# Designing a minibinder against an ISL3 family transposase

A phenylalanine on a helix rich in aromatic side chains is the landmark of this site. It belongs to the target, an ISL3 family transposase from Thiolapillus sp., shown here as what may be a single domain. The binder is a helical protein of 86 residues. Every structure and outcome below is computed rather than measured, however plausible it looks.

Target sequence: MGLNWHQVDAIKARAVERGLARRQATKIDYLGIDEKQFRSGHDYVSNLYDLTGGRVLDIVEGRTENDCKQLIEQALTSEQRAQVTAVALDMWQAYANAVSQALPKADIVHDRFHLSQHLNDAVDSVRRAENKALNKIGDNRLKGSRYCWLANEENIDKKRAEQFDVLKTSDLKVARAWAIKEMFRGFWDYRYAG

Starting binder: DDDDDDDDDVEELLRRLERKLKEFVRAAARGDDASADMIMMQIPMLILEIILRLDYSDDDALDRLLGMMDRAMEELEEEPEARRRQ

That phenylalanine is Phe187, and all three binder helices initially touch it. Each trial makes substitutions in the working design, the best so far, and is compared with it.

## Trial 1: M40L/L76W

Problem: Is the M40L/L76W variant predicted to be a stronger binder?

Solution: No, it is predicted to be weaker, and the starting design stays. In the second helix, Leu40 keeps methionine's packing on the target's Phe184, Trp188 and Tyr192 but trades Phe187 for Arg191. In the third, Trp76 also reaches Arg191, giving up Phe187 and a backbone hydrogen bond to Tyr190. Either substitution could be responsible.

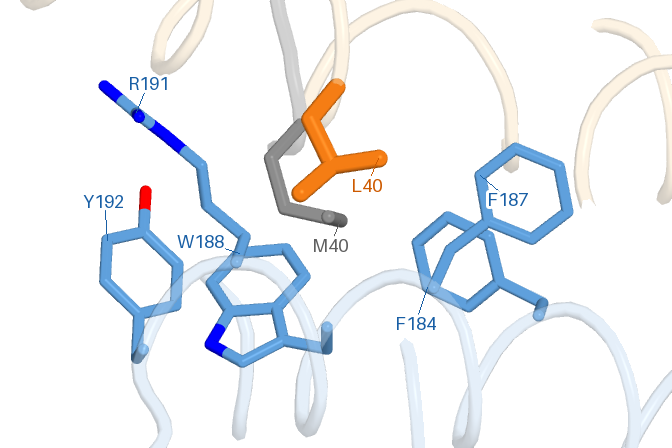
M40L beside the target's Phe184, Phe187, Trp188, Arg191 and Tyr192, with the old side chain gray, the new one orange and target residues blue. Throughout, dashed lines are the polar contacts of just the one model drawn; the text counts only contacts that most of the models share.

## Trial 2: A28V/M40L

Problem: Does the modelled A28V/M40L variant hold onto the target as well as before?

Solution: Yes, and it is predicted to hold even better, becoming the working design. Val28, in the first helix, grazes the target's Tyr190, where alanine had no steady contact. Leu40 makes the same trade as before, which suggests that the bulky Trp76 was the liability in trial 1.

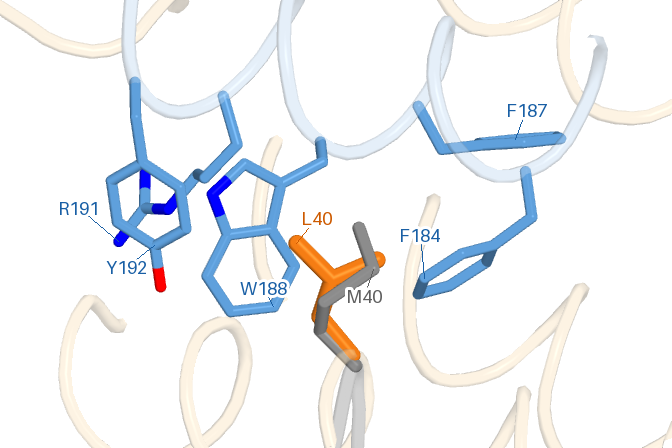
M40L with the target's Phe184, Phe187, Trp188, Arg191 and Tyr192.

## Trial 3: L21G

Problem: Is the L21G variant expected to bind less well than the working design?

Solution: Yes, far less well by prediction, and it is dropped. Leu21 rests on the target's Phe187, whereas the glycine variant cannot be placed reliably at all. Glycine's flexibility may unsettle the first helix.

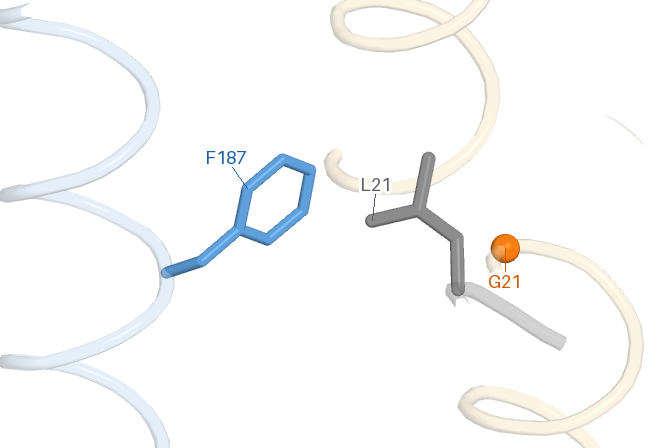
L21G beside the target's Phe187.

## Trial 4: M41F/L76Y/P80V

Problem: Does M41F/L76Y/P80V reduce the binder's predicted affinity?

Solution: Yes, computed affinity decreases, so none is kept. In the second helix, Phe41 leaves methionine's partner, the target's strand residue Val109, for Trp188. Tyr76 adds Arg191 to its packing on Phe187 and Tyr190, and Val80 meets Tyr190, where proline had no steady contact. Added contacts alone do not ensure a better fit.

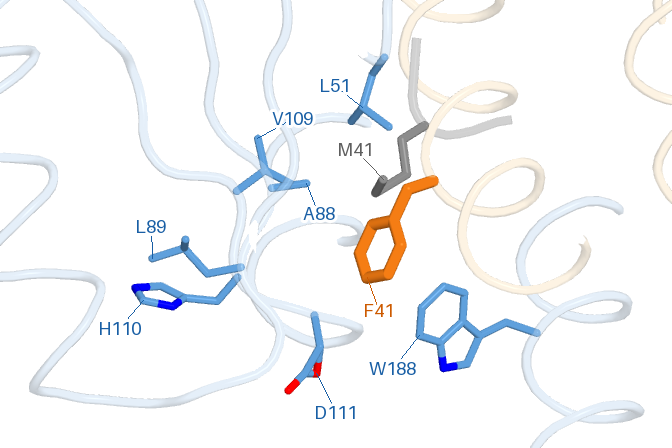
M41F among target residues including Ala88, Val109, Asp111 and Trp188.

## Trial 5: D70E/L76Q/R85H

Problem: How does the D70E/L76Q/R85H variant compare with the working design in predicted affinity?

Solution: It falls short in the prediction and is set aside. Glu70 lies against the target's Met183, which aspartate only brushed, and His85 loses arginine's contacts with Arg191 and Tyr192. Gln76 makes a backbone hydrogen bond to Tyr190 but leaves Phe187. A polar amide may suit this aromatic patch poorly, though its effect is not isolated.

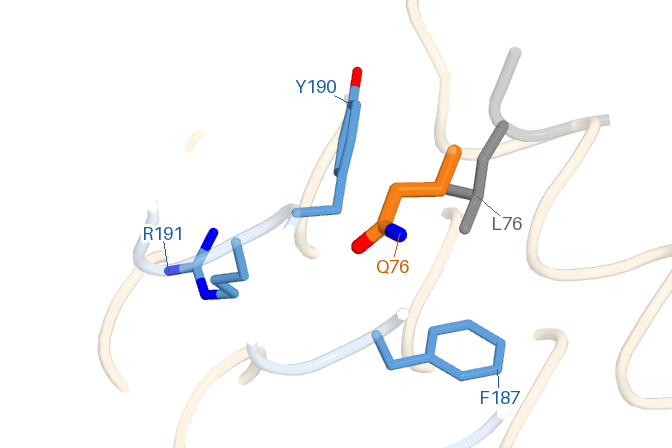
L76Q with the target's Phe187, Tyr190 and Arg191.

## Trial 6: I47L

Problem: Is the I47L variant a stronger binder in the model?

Solution: No, it is predicted to bind about as well, so Ile47 stays. Leucine at this second-helix position keeps the target's Ile180 and Phe184 but loses Leu119. The oily patch apparently accepts either shape of an equally large hydrophobic side chain.

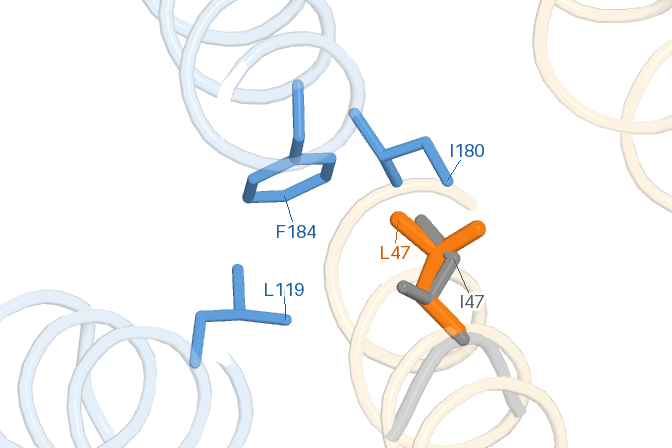
I47L with the target's Leu119, Ile180 and Phe184.

## Trial 7: V28S

Problem: Is the V28S variant expected to hold onto the target as well as before?

Solution: Yes, about as well by prediction, and Val28 stays. Serine gives up valine's faint touch on the target's Tyr190. That contact seems to matter little here, hinting that Leu40 supplied the gain in trial 2.

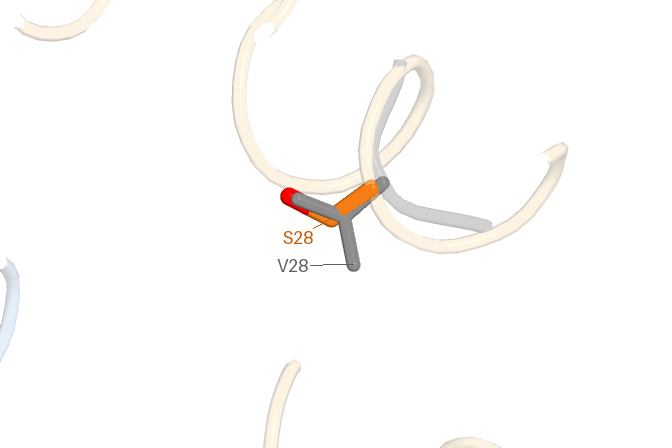
V28S, with the old binder laid onto the new pose and no target residue near enough to draw.

## Trial 8: L21N/P44G/L76Y

Problem: Is the L21N/P44G/L76Y variant predicted to bind less well than the working design?

Solution: No, it is predicted to bind better, and all three substitutions are carried forward. Tyr76 leaves the target's Phe187, keeps Tyr190, and packs on Arg191 while hydrogen bonding to its backbone. Gly44 only skims Leu115, Leu119 and Phe184, where proline packed, but removing a mid-helix proline may relieve strain. Credit cannot be divided among the three.

Asn21 loses leucine's contact with Phe187, so trial 3 probably reflects glycine itself more than that missing contact.

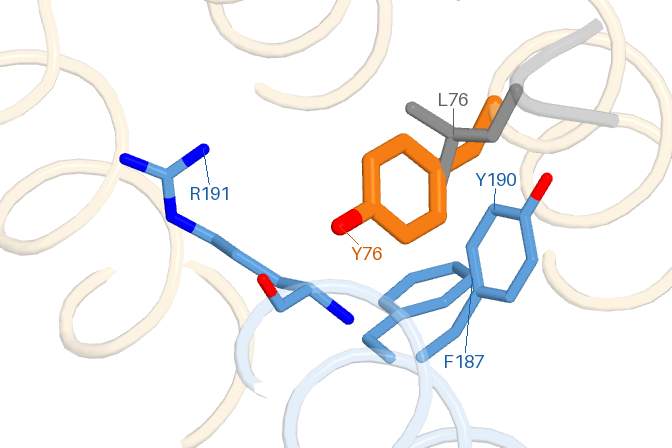
L76Y with the target's Phe187, Tyr190 and Arg191.

## Trial 9: M41Y/L66Y/D70V

Problem: Does M41Y/L66Y/D70V lower the computed affinity?

Solution: Yes, predicted affinity decreases, and the working design stands. Tyr41 leaves the target's Val109, reaches Met91, His110 and Leu115, and hydrogen bonds to the backbone of Asp111. In the third helix, Tyr66 keeps leucine's partners and Val70 sits more firmly on Met183. The binder shifts, and its Met38 loses the target's Tyr30 and Ala86, perhaps because a new ring needs room.

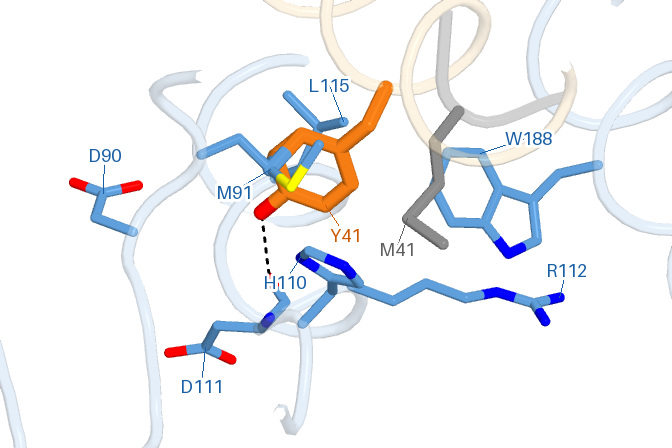
M41Y with target residues including Met91, His110, Asp111, Leu115 and Trp188.

## Trial 10: V28D/I47K/D59K

Problem: Where does the V28D/I47K/D59K variant stand against the working design in modelled affinity?

Solution: It falls far short in the prediction, with no trustworthy pose, and is discarded. Lys47 would put a charge against the target's hydrophobic Ile180 and Phe184. Lys59 replaces an aspartate salt-bridged to Lys173 and Arg176, probably turning attraction into repulsion. Asp28 adds charge where valine just touched Arg191. Any of these could contribute.

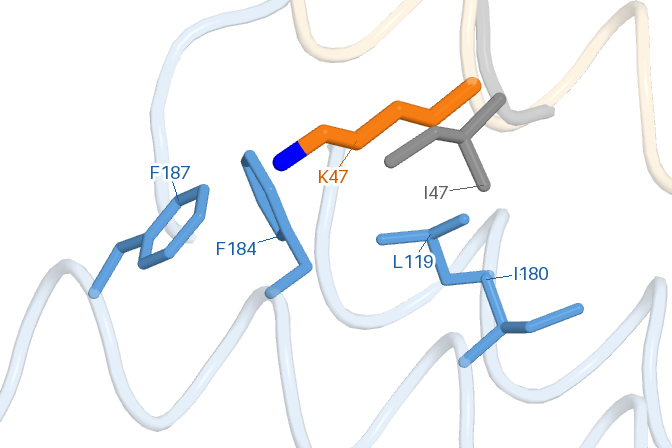
I47K laid onto the earlier design's pose, with the target's Leu119, Ile180, Phe184 and Phe187.

## Trial 11: P80V

Problem: Is the P80V variant predicted to be a stronger binder?

Solution: Yes, stronger in the model, and it becomes the working design. Val80 packs on the target's Ala193, where proline had no steady partner. The binder's Phe24 and Val28 settle on Tyr190, and Asp33 makes a backbone hydrogen bond to it, though Asp37's bond to Tyr192 is among the losses. Valine may let the end of the third helix fit more closely.

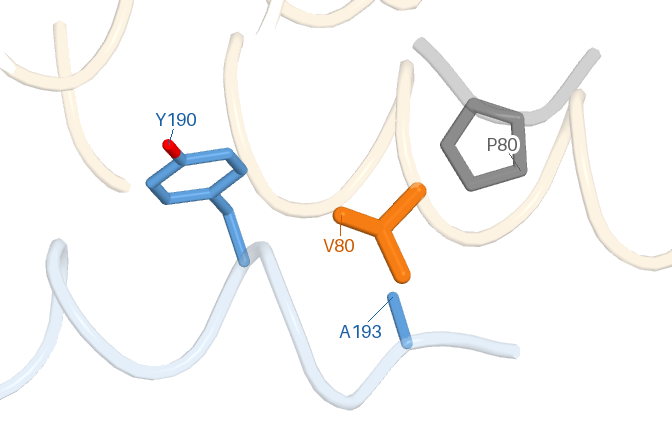
P80V with the target's Tyr190 and Ala193.

## Trial 12: M41F/S57I

Problem: Does the modelled M41F/S57I variant keep as good a hold on the target?

Solution: No, it is predicted to hold less well and is not kept. Phe41 loses the target's Ala88 and adds His110, Arg112 and Leu115. Ile57, in a loop, loses serine's light touch on Lys173. The binder moves, and the contacts just gained with Tyr190 disappear.

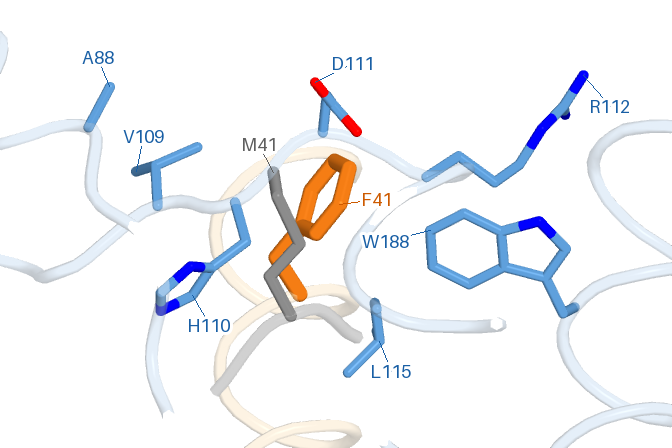
M41F with target residues including Ala88, Val109, His110, Arg112 and Trp188.

## Trial 13: M41F

Problem: Is the variant with M41F alone expected to bind less well than the working design?

Solution: Yes, far less well by prediction, so Met41 stays. The ring again loses the target's Ala88 and meets His110 and Arg112, while the binder's Phe24, Val28 and Asp33 lose their hold on Tyr190. Flexible methionine probably fits between the strands and Trp188 in a way a rigid ring cannot. The contacts do not explain why the loss is smaller alongside S57I.

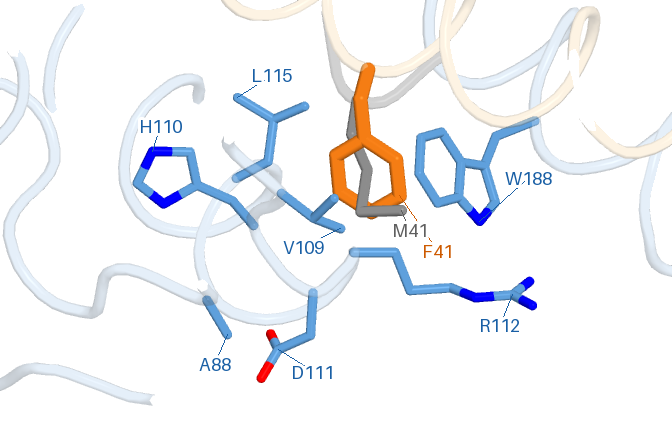
M41F with target residues including Ala88, Val109, Asp111 and Trp188.

## Trial 14: M41F/M45V

Problem: Does M41F/M45V reduce the predicted affinity?

Solution: Yes, computed affinity drops sharply, and both are rejected. Phe41 trades the target's Asp111 for Leu115. One helical turn away, Met45 lay on the target's Trp92, Val109 and His110, but in the shifted pose Val45 meets its Tyr30 and Leu51. A smaller neighbor does not appear to compensate for the ring.

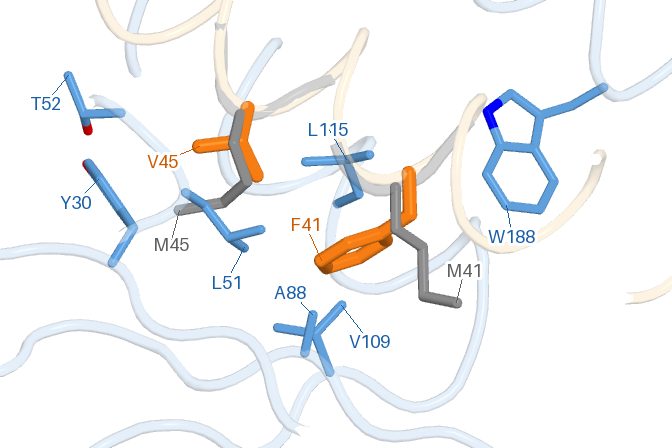
M41F/M45V, with the old binder laid onto the new pose, near target residues including Tyr30, Leu51, Val109 and Trp188.

## Trial 15: D33W/I51H/R84K

Problem: How does the predicted affinity of the D33W/I51H/R84K variant compare with the working design's?

Solution: It is predicted to fall far short, and the variant is dropped. Trp33 packs on the target's Arg191 but forfeits aspartate's salt bridge to it and its contacts with Tyr190. The binder's His51 stays on Ala122 and adds a hydrogen bond to that residue's backbone, while Lys84 loses a slight contact with Ala193. Losing the charge pair is a plausible cause, though untested alone.

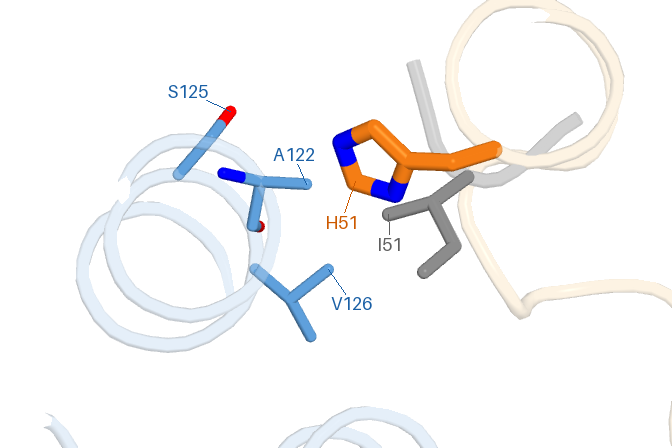
I51H with the target's Ala122, Ser125 and Val126.

## Trial 16: L40M/L62Y

Problem: Is the L40M/L62Y variant a stronger binder by prediction?

Solution: No, it is predicted to be weaker, so both leucines stay. Met40 gains the target's Phe184 and Arg191 but leaves Tyr190, as do the binder's Phe24, Val28 and Asp33. In the third helix, Tyr62 keeps Arg176 and exchanges Lys173 for Ile180. This fits a preference for leucine at position 40, although Tyr62 may share the blame.

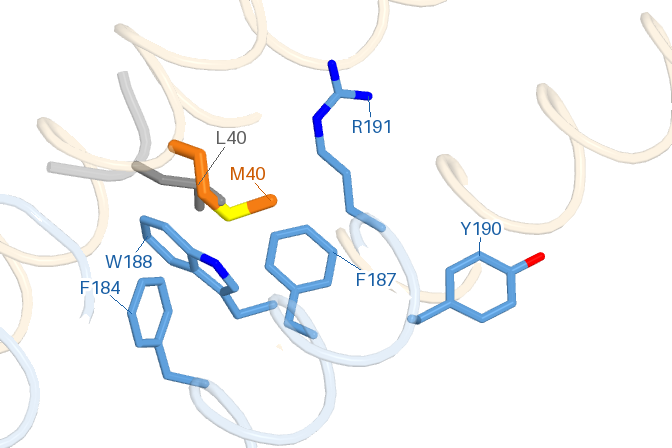
L40M with the target's Phe184, Phe187, Trp188, Tyr190 and Arg191.

## Trial 17: M38R

Problem: Is the M38R variant expected to hold onto the target as well as before?

Solution: No, its predicted hold is far weaker, and Met38 stays. Methionine lies on the target's strand residues Tyr30 and Ala86, whereas arginine finds no steady partner. The binder shifts and again loses contacts with Tyr190. A charged side chain seems ill suited to this nonpolar spot.

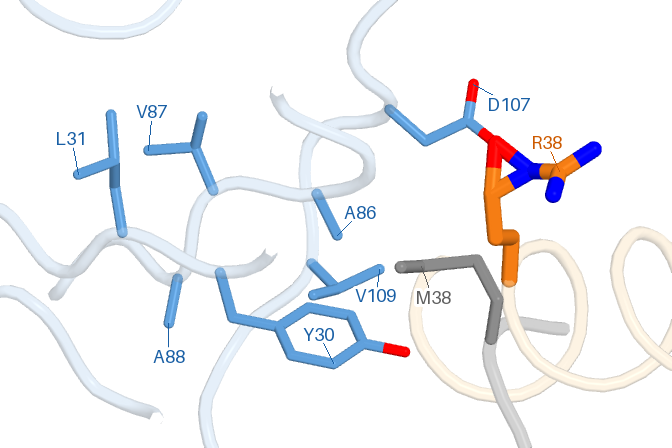
M38R with target residues including Tyr30, Ala86, Asp107 and Val109.

## What the target wants

The best design comes from trial 11 and carries L21N/A28V/M40L/P44G/L76Y/P80V. It is predicted to bind far better than the starting design, with a confidently modelled interface.

Final binder: DDDDDDDDDVEELLRRLERKNKEFVRAVARGDDASADMILMQIGMLILEIILRLDYSDDDALDRLLGMMDRAMEEYEEEVEARRRQ

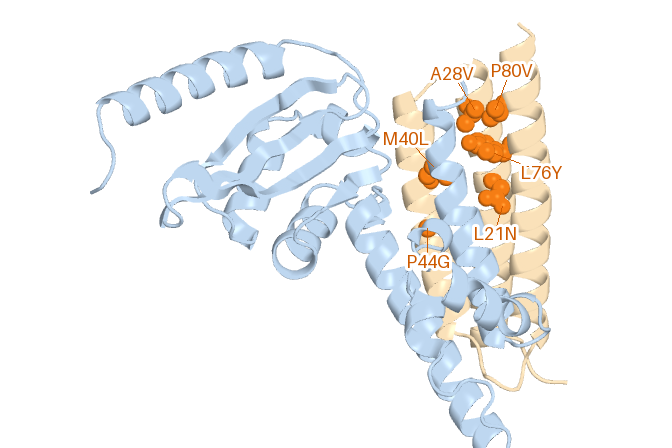
The whole final complex, with the target pale blue, the binder pale orange and side chains that differ from the start as orange spheres.

The predictions favor methionine at binder positions 38 and 41, against the target's strands and Trp188. They also favor a hydrophobic center, where the binder's Leu40, Ile43, Ile47, Met69 and Met73 cover the helix running from Ile180 to Trp188. Leucine serves about as well at position 47.

Around the target's Tyr190, the favored design gathers Phe24, Val28, Asp33 and Tyr76, with Val80 nearby on Ala193, although Tyr76 is never tested alone. It also keeps acidic side chains at the edges: Asp33 and Asp37 pair with the target's Arg191, Asp59 with Lys173 and Arg176, and Asp63 with Arg176.

The predictions argue most clearly against phenylalanine at binder position 41, arginine at 38 and glycine at 21. Combined substitutions also caution against tyrosine at 41, tryptophan at 76, charge at 47, and removing the acids at 33 or 59.